# Side-chain edits to a minibinder against a bacterial phage tail protein

Target (phage tail protein, possibly a single domain): MKDLYNNLEVVSIIDPVSVTNGNAPAAVDDIDLAGFNSALIVYSVGTEVGTLSDSLYHTLKLEHADDDGTGSAGDYSAVAAADVLGVTPSSTGIIFTIDDPEKDNAVYKCGYVGGKRFLKITAAEEGATSGCPISVVLIKGHGLDVPAIS

Starting binder (85 residues): QLSEEEEEEREFEQFFIAAIIVSLQFANEMAGGDKEKMAKYIRILEEVFEEIQELMEDDEDAPEKAEEYANQFIERFKARVEAAQ

Modelled complex:
Amino acid sequence: MKDLYNNLEVVSIIDPVSVTNGNAPAAVDDIDLAGFNSALIVYSVGTEVGTLSDSLYHTLKLEHADDDGTGSAGDYSAVAAADVLGVTPSSTGIIFTIDDPEKDNAVYKCGYVGGKRFLKITAAEEGATSGCPISVVLIKGHGLDVPAIS
Amino acid sequence: QLSEEEEEEREFEQFFIAAIIVSLQFANEMAGGDKEKMAKYIRILEEVFEEIQELMEDDEDAPEKAEEYANQFIERFKARVEAAQ
Repeated sequence: MKDLYNNLEVVSIIDPVSVTNGNAPAAVDDIDLAGFNSALIVYSVGTEVGTLSDSLYHTLKLEHADDDGTGSAGDYSAVAAADVLGVTPSSTGIIFTIDDPEKDNAVYKCGYVGGKRFLKITAAEEGATSGCPISVVLIKGHGLDVPAIS
Repeated sequence: QLSEEEEEEREFEQFFIAAIIVSLQFANEMAGGDKEKMAKYIRILEEVFEEIQELMEDDEDAPEKAEEYANQFIERFKARVEAAQ
């Protein structure tokens, strides 16, 4: 029990950035869960300067991969409903879509329980010419039950 | 089936996960859309988390005090964010 305080790791995987059509962060791959059994993706969304809609929106996509046999990520694939908690991912692995004026200025959470070693996270946008600050923090853990967060 | 030890470990992790989420919600509000403020607050979160881990490392009773340490984490974090305003 003396090691309970080391059961969690907190990592910034997308540093705060204003995402626009001309300024989207590179996908962050090779997020390594070695030593941990699960993760929680915490997506913080500031104020979109434009007006969120079906034509102006932000997404976060989650993909996962096994070890390729060399300690590196193999082929990434989209997470499916069985791999995550608290969301229903799209067929391409989108776990969050911020497409409504009520959705900015909020923090979103998705649990990962898919069991693969590597994650890849992509922050994307459509029509966001003015910008929205976002950041992503990952909490690595062991068999986490992620509370349903509405 | 989880053993009693495994359930205690999950409960401990659940208290800290909730504390981290509450802290990030507070940070997002306090940043007010300013990415540099948010970056500073995330660094504070990492620093406070390490401080609490060090306190728990020195406390043989830490597993029984998960809620107390999680609340202390939130209090230290909020105070430090407010001071950094």

The site comprised a largely nonpolar strand surface on the target, including Val10, Val42, Val107, Val137 and Ile139, bordered by the N-terminal segment and loops around Pro16 and Leu144. The binder met it mainly through helices 1 and 2. All structures and binding effects here are computed estimates that only experiments could confirm. Each trial edited the baseline, the best design up to that point.

## Trial 1: E8I+I21V

In helix 1, Glu8 lay against target Met1, and Ile21 against target Leu40 and Lys109. Replacing them with isoleucine and valine was computed to be favorable, and both edits entered the baseline. Ile8 still met Met1, while Val21 kept Lys109 and exchanged Leu40 for target Ile149. A nonpolar neighbor may have suited the methionine, or the shorter valine may have fitted better; their contributions were not separated.

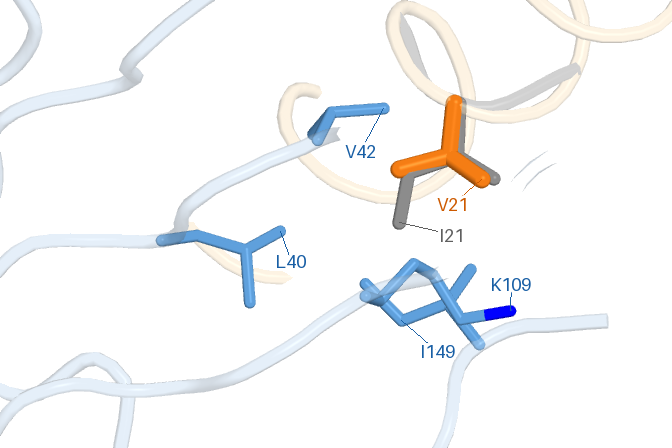
Binder edit I21V (old side chain gray, new orange) with target Leu40, Val42, Lys109 and Ile149 (blue). The close-ups each come from a single predicted structure, whose polar contacts are dashed; some don't hold up in repeat predictions, and the text doesn't count them.

## Trial 2: I42Y

Binder Ile42, in helix 2, rested on target Pro16 and Val137. Tyrosine here gave a large predicted loss and was discarded. The complex could not be modelled reliably, so no new contacts could be assigned. The long, rigid ring probably exceeded the space available to a compact aliphatic side chain.

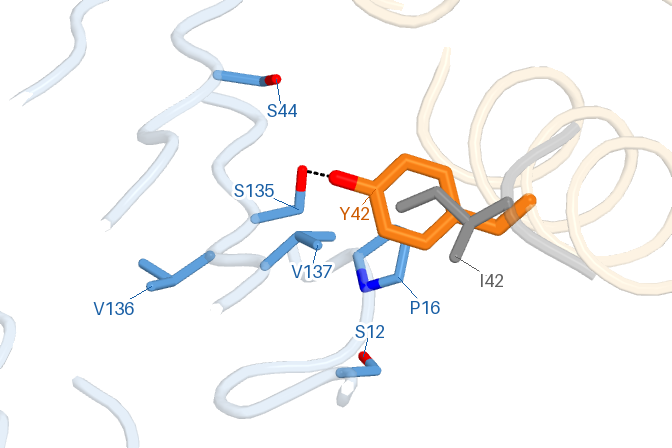
Binder edit I42Y with target Ser12, Pro16, Ser44, Ser135 and Val137.

## Trial 3: L24A+P63H

Leu24 in helix 1 covered target Val42 and Val137, and Pro63 in helix 3 touched target Met1 and Leu4. The alanine and histidine pair was computed to be strongly unfavorable and was dropped. Ala24 only grazed target Val42, Ser44 and Val107, while His63 retained Leu4 alone. Lost nonpolar packing at position 24 was a likely cause, although the histidine may have contributed.

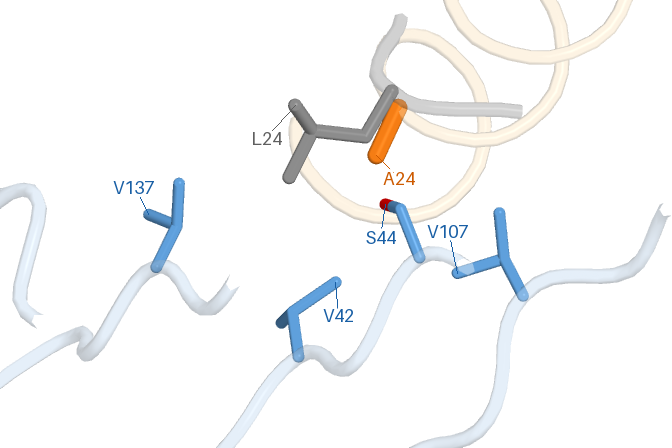
Binder edit L24A with target Val42, Ser44, Val107 and Val137.

## Trial 4: Q53H+E57F

Both edits lay in helix 2, where Gln53 hydrogen-bonded to the backbone of target Tyr5 and Glu57 leaned on the same residue. A predicted loss followed, leaving the baseline in place. His53 touched Tyr5 but bonded to target Asp3 instead, and Phe57 found no lasting partner. The altered hydrogen bond or an exposed aromatic ring could have been responsible.

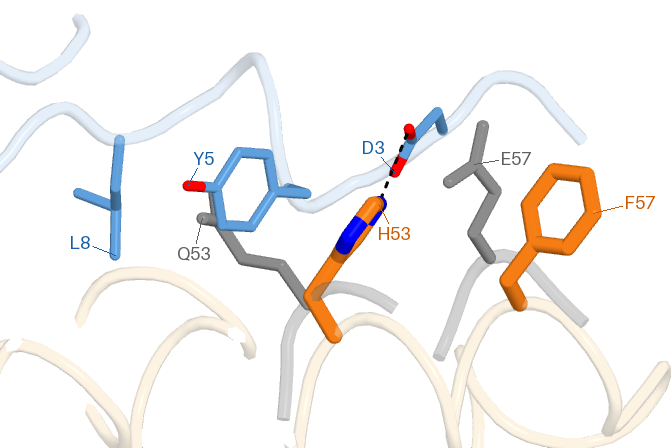
Binder edits Q53H+E57F with target Asp3, Tyr5 and Leu8.

## Trial 5: I8V+L24Y

Binder Ile8, beside target Met1, was shortened, and Leu24, over target Val42 and Val137, was enlarged. The result was a large predicted loss, and neither edit was kept. Val8 preserved its contact. Tyr24 added target Val107 and hydrogen bonds to target Ser44 and Ser135, while binder Asn28 lost its bond to the target Val45 backbone. Despite the added contacts, the ring may have forced helix 1 into a poorer fit. With trial 3, this suggested a preference for a medium-sized side chain, though neither trial isolated position 24.

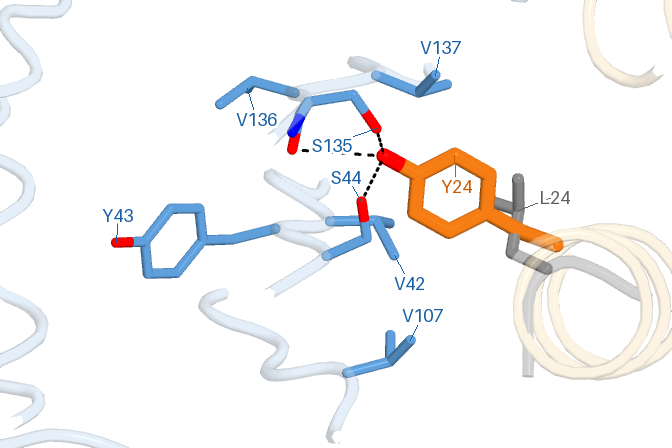
Binder edit L24Y with target Val42, Ser44, Val107, Ser135 and Val137.

## Trial 6: E46H

Glu46 in helix 2 only brushed target Ser12. Histidine in its place was computed to be favorable and joined the baseline. His46 lay against target Val10 and Val11 and hydrogen-bonded to Ser12. The imidazole plausibly suited this mixed surface, offering a flat face to the valines and a polar nitrogen to the serine while removing a negative charge.

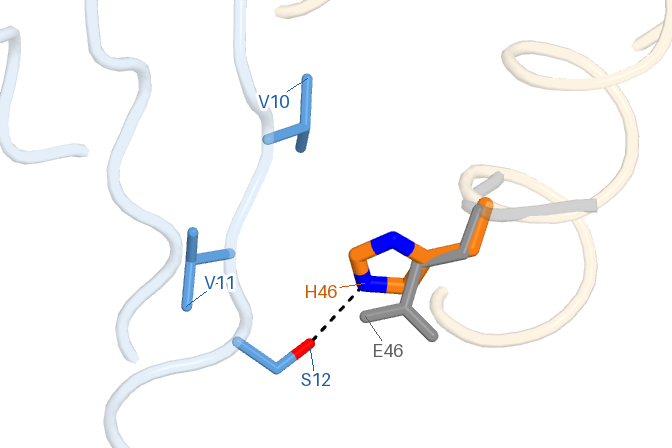
Binder edit E46H with target Val10, Val11 and Ser12.

## Trial 7: E5L+P63V

Binder Glu5, early in helix 1, skimmed target Met1 and Lys2, while Pro63 touched target Leu4. Leucine and valine at these positions made no appreciable predicted difference and were not adopted. Both reached Met1, and Val63 kept Leu4, but binder Lys35 and Gln53 lost contact with target Ser18 and Tyr5, respectively. Extra nonpolar contact at the target's terminus apparently offered little net benefit.

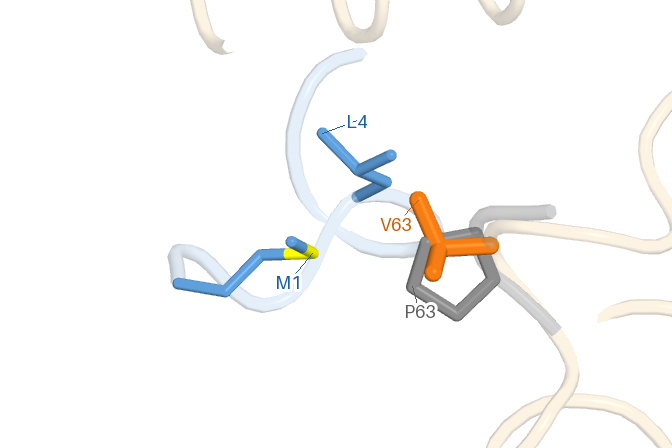
Binder edit P63V with target Met1 and Leu4.

## Trial 8: F12S+Q53M

Phe12 in helix 1 contacted target Leu4, and binder Gln53 lay against target Tyr5, bonding to its backbone. The double edit was computed to be neutral, so the baseline stood. Ser12 of the binder scarcely reached Leu4, whereas Met53 met both Leu4 and Tyr5 without the hydrogen bond. Binder Phe16 also shifted from target Leu8 to Leu4, and such repacking may have compensated for the missing ring.

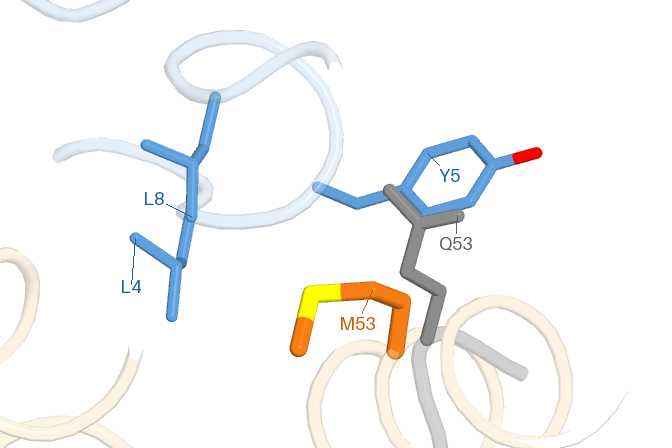
Binder edit Q53M with target Leu4, Tyr5 and Leu8.

## Trial 9: E13Q+K35I

Glu13 in helix 1 touched target Leu8, Gly141 and His142 and bonded to the backbone of His142 and Gly143. Lys35 in helix 2 lay along target Pro16, Val17 and Ser18. Substituting glutamine and isoleucine brought a predicted gain, and both were carried forward.

Gln13 kept Leu8 and the His142 bond, lost the Gly143 bond and added target Leu144. Ile35 exchanged Ser18 for target Pro133, giving it nonpolar neighbors throughout. Each edit removed a charge beside hydrophobic residues, which may have eased burial, but neither was tested alone.

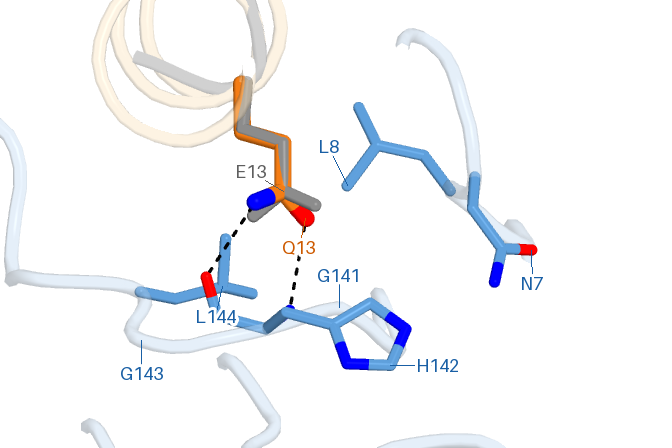
Binder edit E13Q with target Leu8, Gly141, His142, Gly143 and Leu144.

## Trial 10: F12A

In the updated baseline, binder Phe12 rested against target Asn6. Truncation to alanine left predicted binding essentially unchanged and was not retained. Ala12 had no persistent target contact, and binder Pro63 picked up target Met1. The ring therefore appeared dispensable.

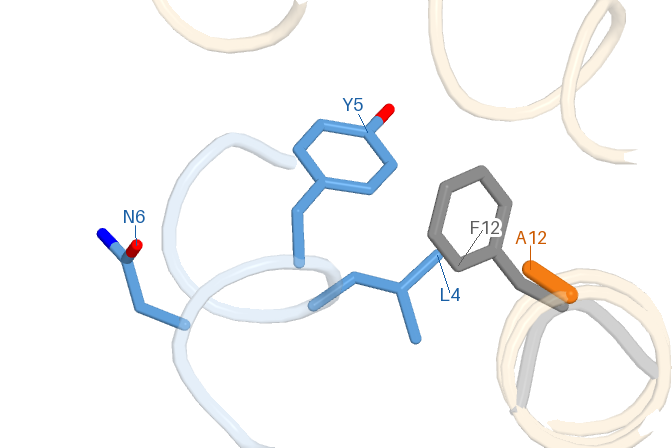
Binder edit F12A with target Leu4, Tyr5 and Asn6.

## Trial 11: E4P+F12A

Binder Glu4, near the start of helix 1, had no regular target partner; its replacement by proline accompanied truncation of Phe12, the neighbor of target Asn6. Neither gain nor loss was predicted, and the pair was set aside. Pro4 remained off the interface, while Ala12 now touched target Tyr5. Proline was probably tolerated because a helix's first turn needs few backbone amide donors.

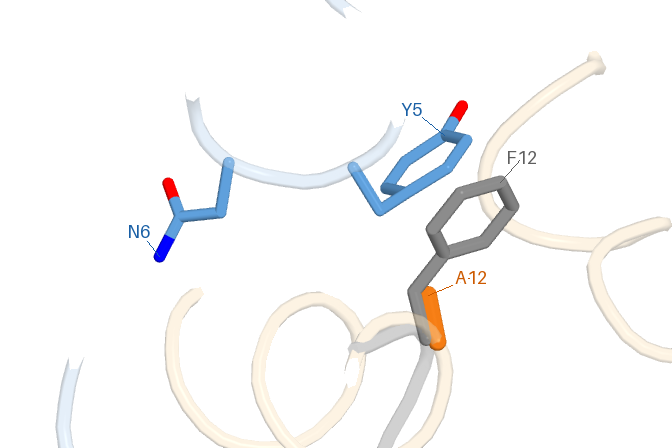
Binder edit F12A with target Tyr5 and Asn6.

## Trial 12: Q53M+Q72K

Binder Gln53 now made only glancing contact with target Asn6 and Leu8, and Gln72 in helix 3 lay off the interface. Methionine and lysine were together computed to be neutral and were not kept. Met53 reached target Tyr5, whereas Lys72 engaged nothing consistently. As in trial 8, nonpolar contact from position 53 brought no evident advantage.

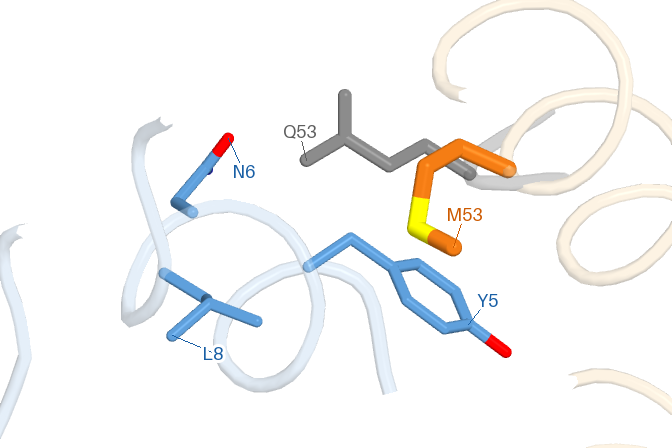
Binder edit Q53M with target Tyr5, Asn6 and Leu8.

## Trial 13: A18E+N28H

In helix 1, Ala18 grazed target Pro147 and Ile149, while Asn28 touched target Val107 and bonded to the Val45 backbone. The edited design was predicted to bind about as well as the baseline, which was retained. Glu18 made fuller contact with Pro147 and Ile149. His28 bonded to target Ser44 and Asn105 and lay against Val45, Asn105, Ala106 and Val107. These additions may merely have balanced the lost backbone bond and a charge placed beside nonpolar residues.

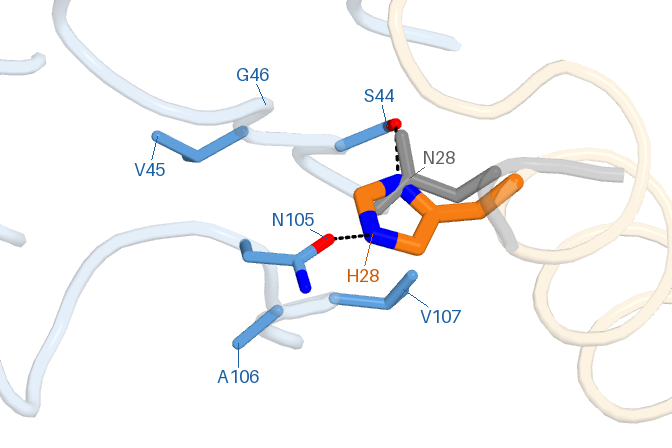
Binder edit N28H with target Ser44, Val45, Asn105, Ala106 and Val107.

## Trial 14: F16M+V22F

Phe16 and Val22 in helix 1 lightly touched target Leu8 and Ile149, respectively. Changing them to methionine and phenylalanine had little computed effect, and neither edit advanced. Met16 remained marginal to Leu8, and Phe22 formed no stable contact. Both positions seemed too peripheral for side-chain size to matter much.

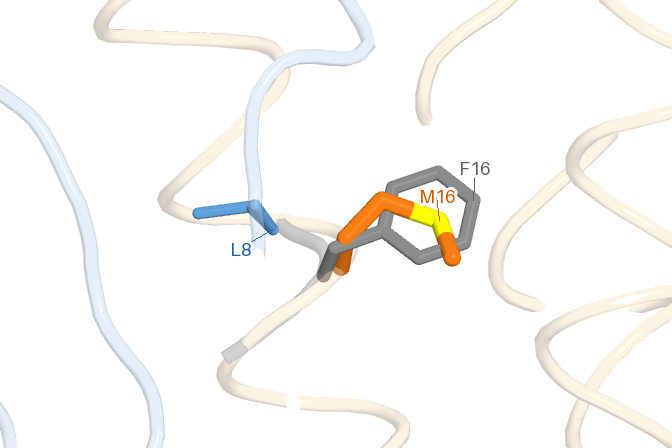
Binder edit F16M with target Leu8.

## Trial 15: R10Y+N28H

Arg10 in helix 1, just within reach of target Gly143, became tyrosine. Binder Asn28, partner of target Val45 and Val107, became histidine. Predicted binding stayed level, as did the baseline. Tyr10 only skirted target Gly143 and Asp145, and His28 bonded to target Asn105 while touching Ala106 and Val107. One polar attachment had apparently substituted for another.

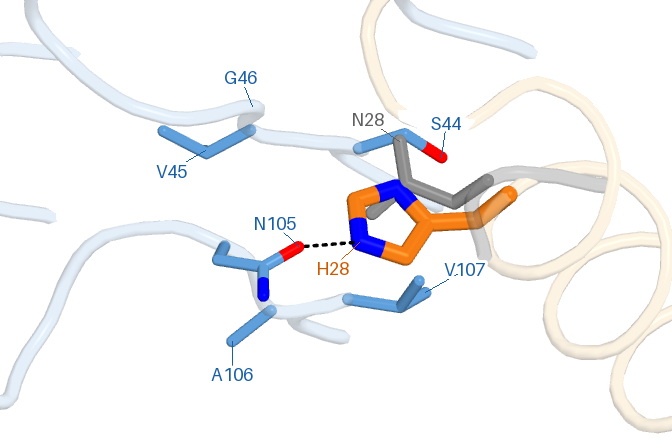
Binder edit N28H with target Val45, Asn105, Ala106 and Val107.

## Trial 16: N28H

Binder Asn28, which bonded to the target Val45 backbone and touched Val107, was replaced on its own. This edit was computed to be neutral and was not adopted. His28 again bonded to target Asn105 and met Ala106 and Val107. The Val45 bond thus seemed replaceable, at least when another hydrogen bond formed nearby.

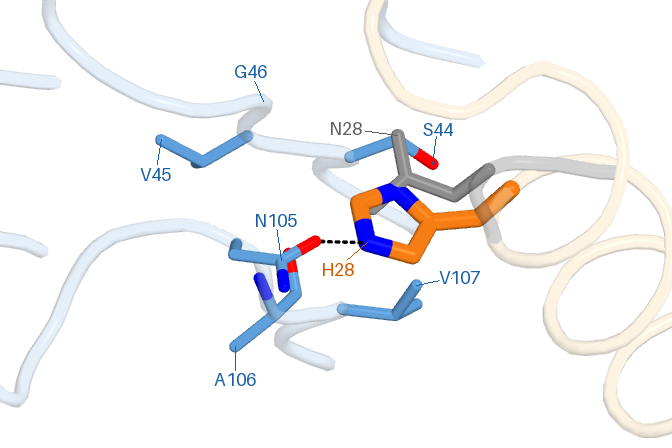
Binder edit N28H with target Val45, Asn105, Ala106 and Val107.

## Trial 17: F12S+M56A

Phe12 in helix 1 and Met56 in helix 2 both contacted target Asn6. Shrinking them to serine and alanine produced no clear predicted change, and the baseline was kept. Binder Ser12 brushed target Leu4, Ala56 settled against it, and Gln53 regained target Tyr5. The target's N-terminal segment appeared to adapt to smaller side chains.

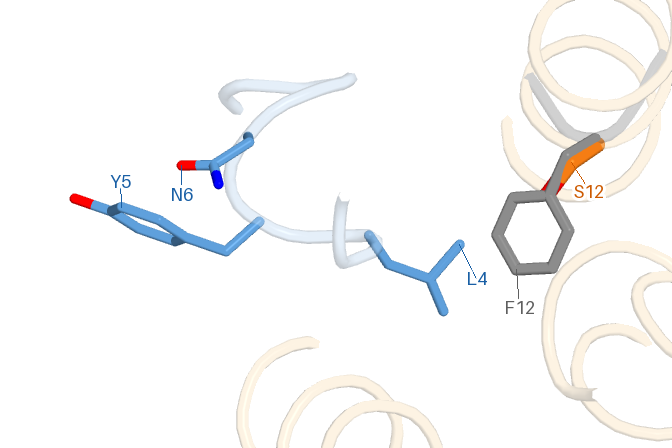
Binder edit F12S with target Leu4, Tyr5 and Asn6.

## Trial 18: R10Y

Binder Arg10 had only slight contact with target Gly143. Tyrosine alone was computed to be neither favorable nor unfavorable and was left out. Tyr10 again made marginal contact with target Gly143 and Asp145, suggesting that neither a positive charge nor a ring contributed much here.

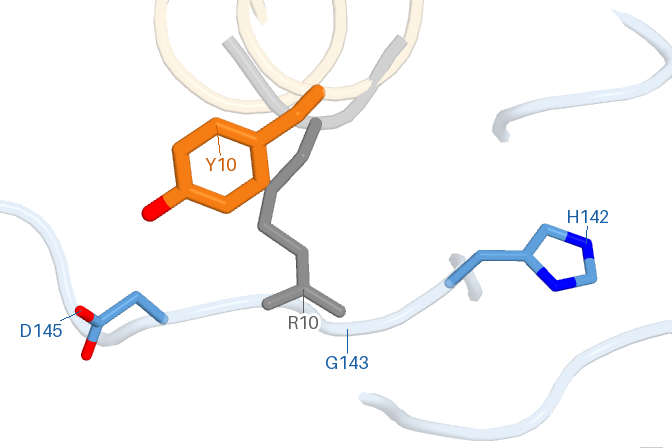
Binder edit R10Y with target His142, Gly143 and Asp145.

## The resulting design: E8I+E13Q+I21V+K35I+E46H

The best design combined the edits of trials 1, 6 and 9. It showed a large predicted gain over the start, and its interface was modelled with confidence.

Final binder: QLSEEEEIEREFQQFFIAAIVVSLQFANEMAGGDIEKMAKYIRILHEVFEEIQELMEDDEDAPEKAEEYANQFIERFKARVEAAQ

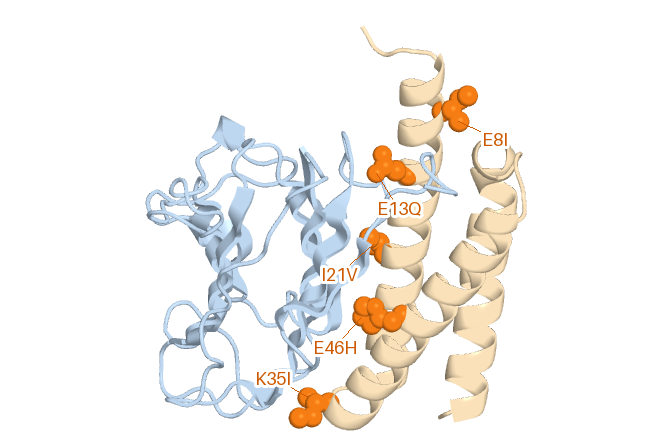
The final complex, with the target pale blue, the binder pale orange and side chains differing from the start as orange spheres.

## What the predictions favored

The predictions favored compact aliphatic side chains over the target's strand surface. Binder Leu24 covered target Val42 and Val137, and Ile42 covered Pro16 and Val137. Binder Ile17 and Ile20 (at target Ile139) and Phe49 (at target Val10) extended this patch but were never varied. Binder Val21, by target Lys109, Pro147 and Ile149, and Ile35, by Pro16, Val17 and Pro133, each arrived within a favorable pair, as did Ile8 at the target's N-terminal segment.

Around this patch, the predictions favored uncharged hydrogen-bonding residues: His46 at target Ser12, the only gain traced to a single edit, and Gln13 at the target His142 backbone. Binder position 28 accepted asparagine or histidine.

The changes to avoid were tyrosine at binder position 42 and, on evidence from paired edits, alanine or tyrosine at 24 and the Q53H+E57F combination. Most other edits facing the target's N-terminal segment, and those at peripheral binder positions 10, 16, 18 and 22, changed little. Added contacts alone did not ensure a predicted gain; side-chain fit and polarity appeared to matter more.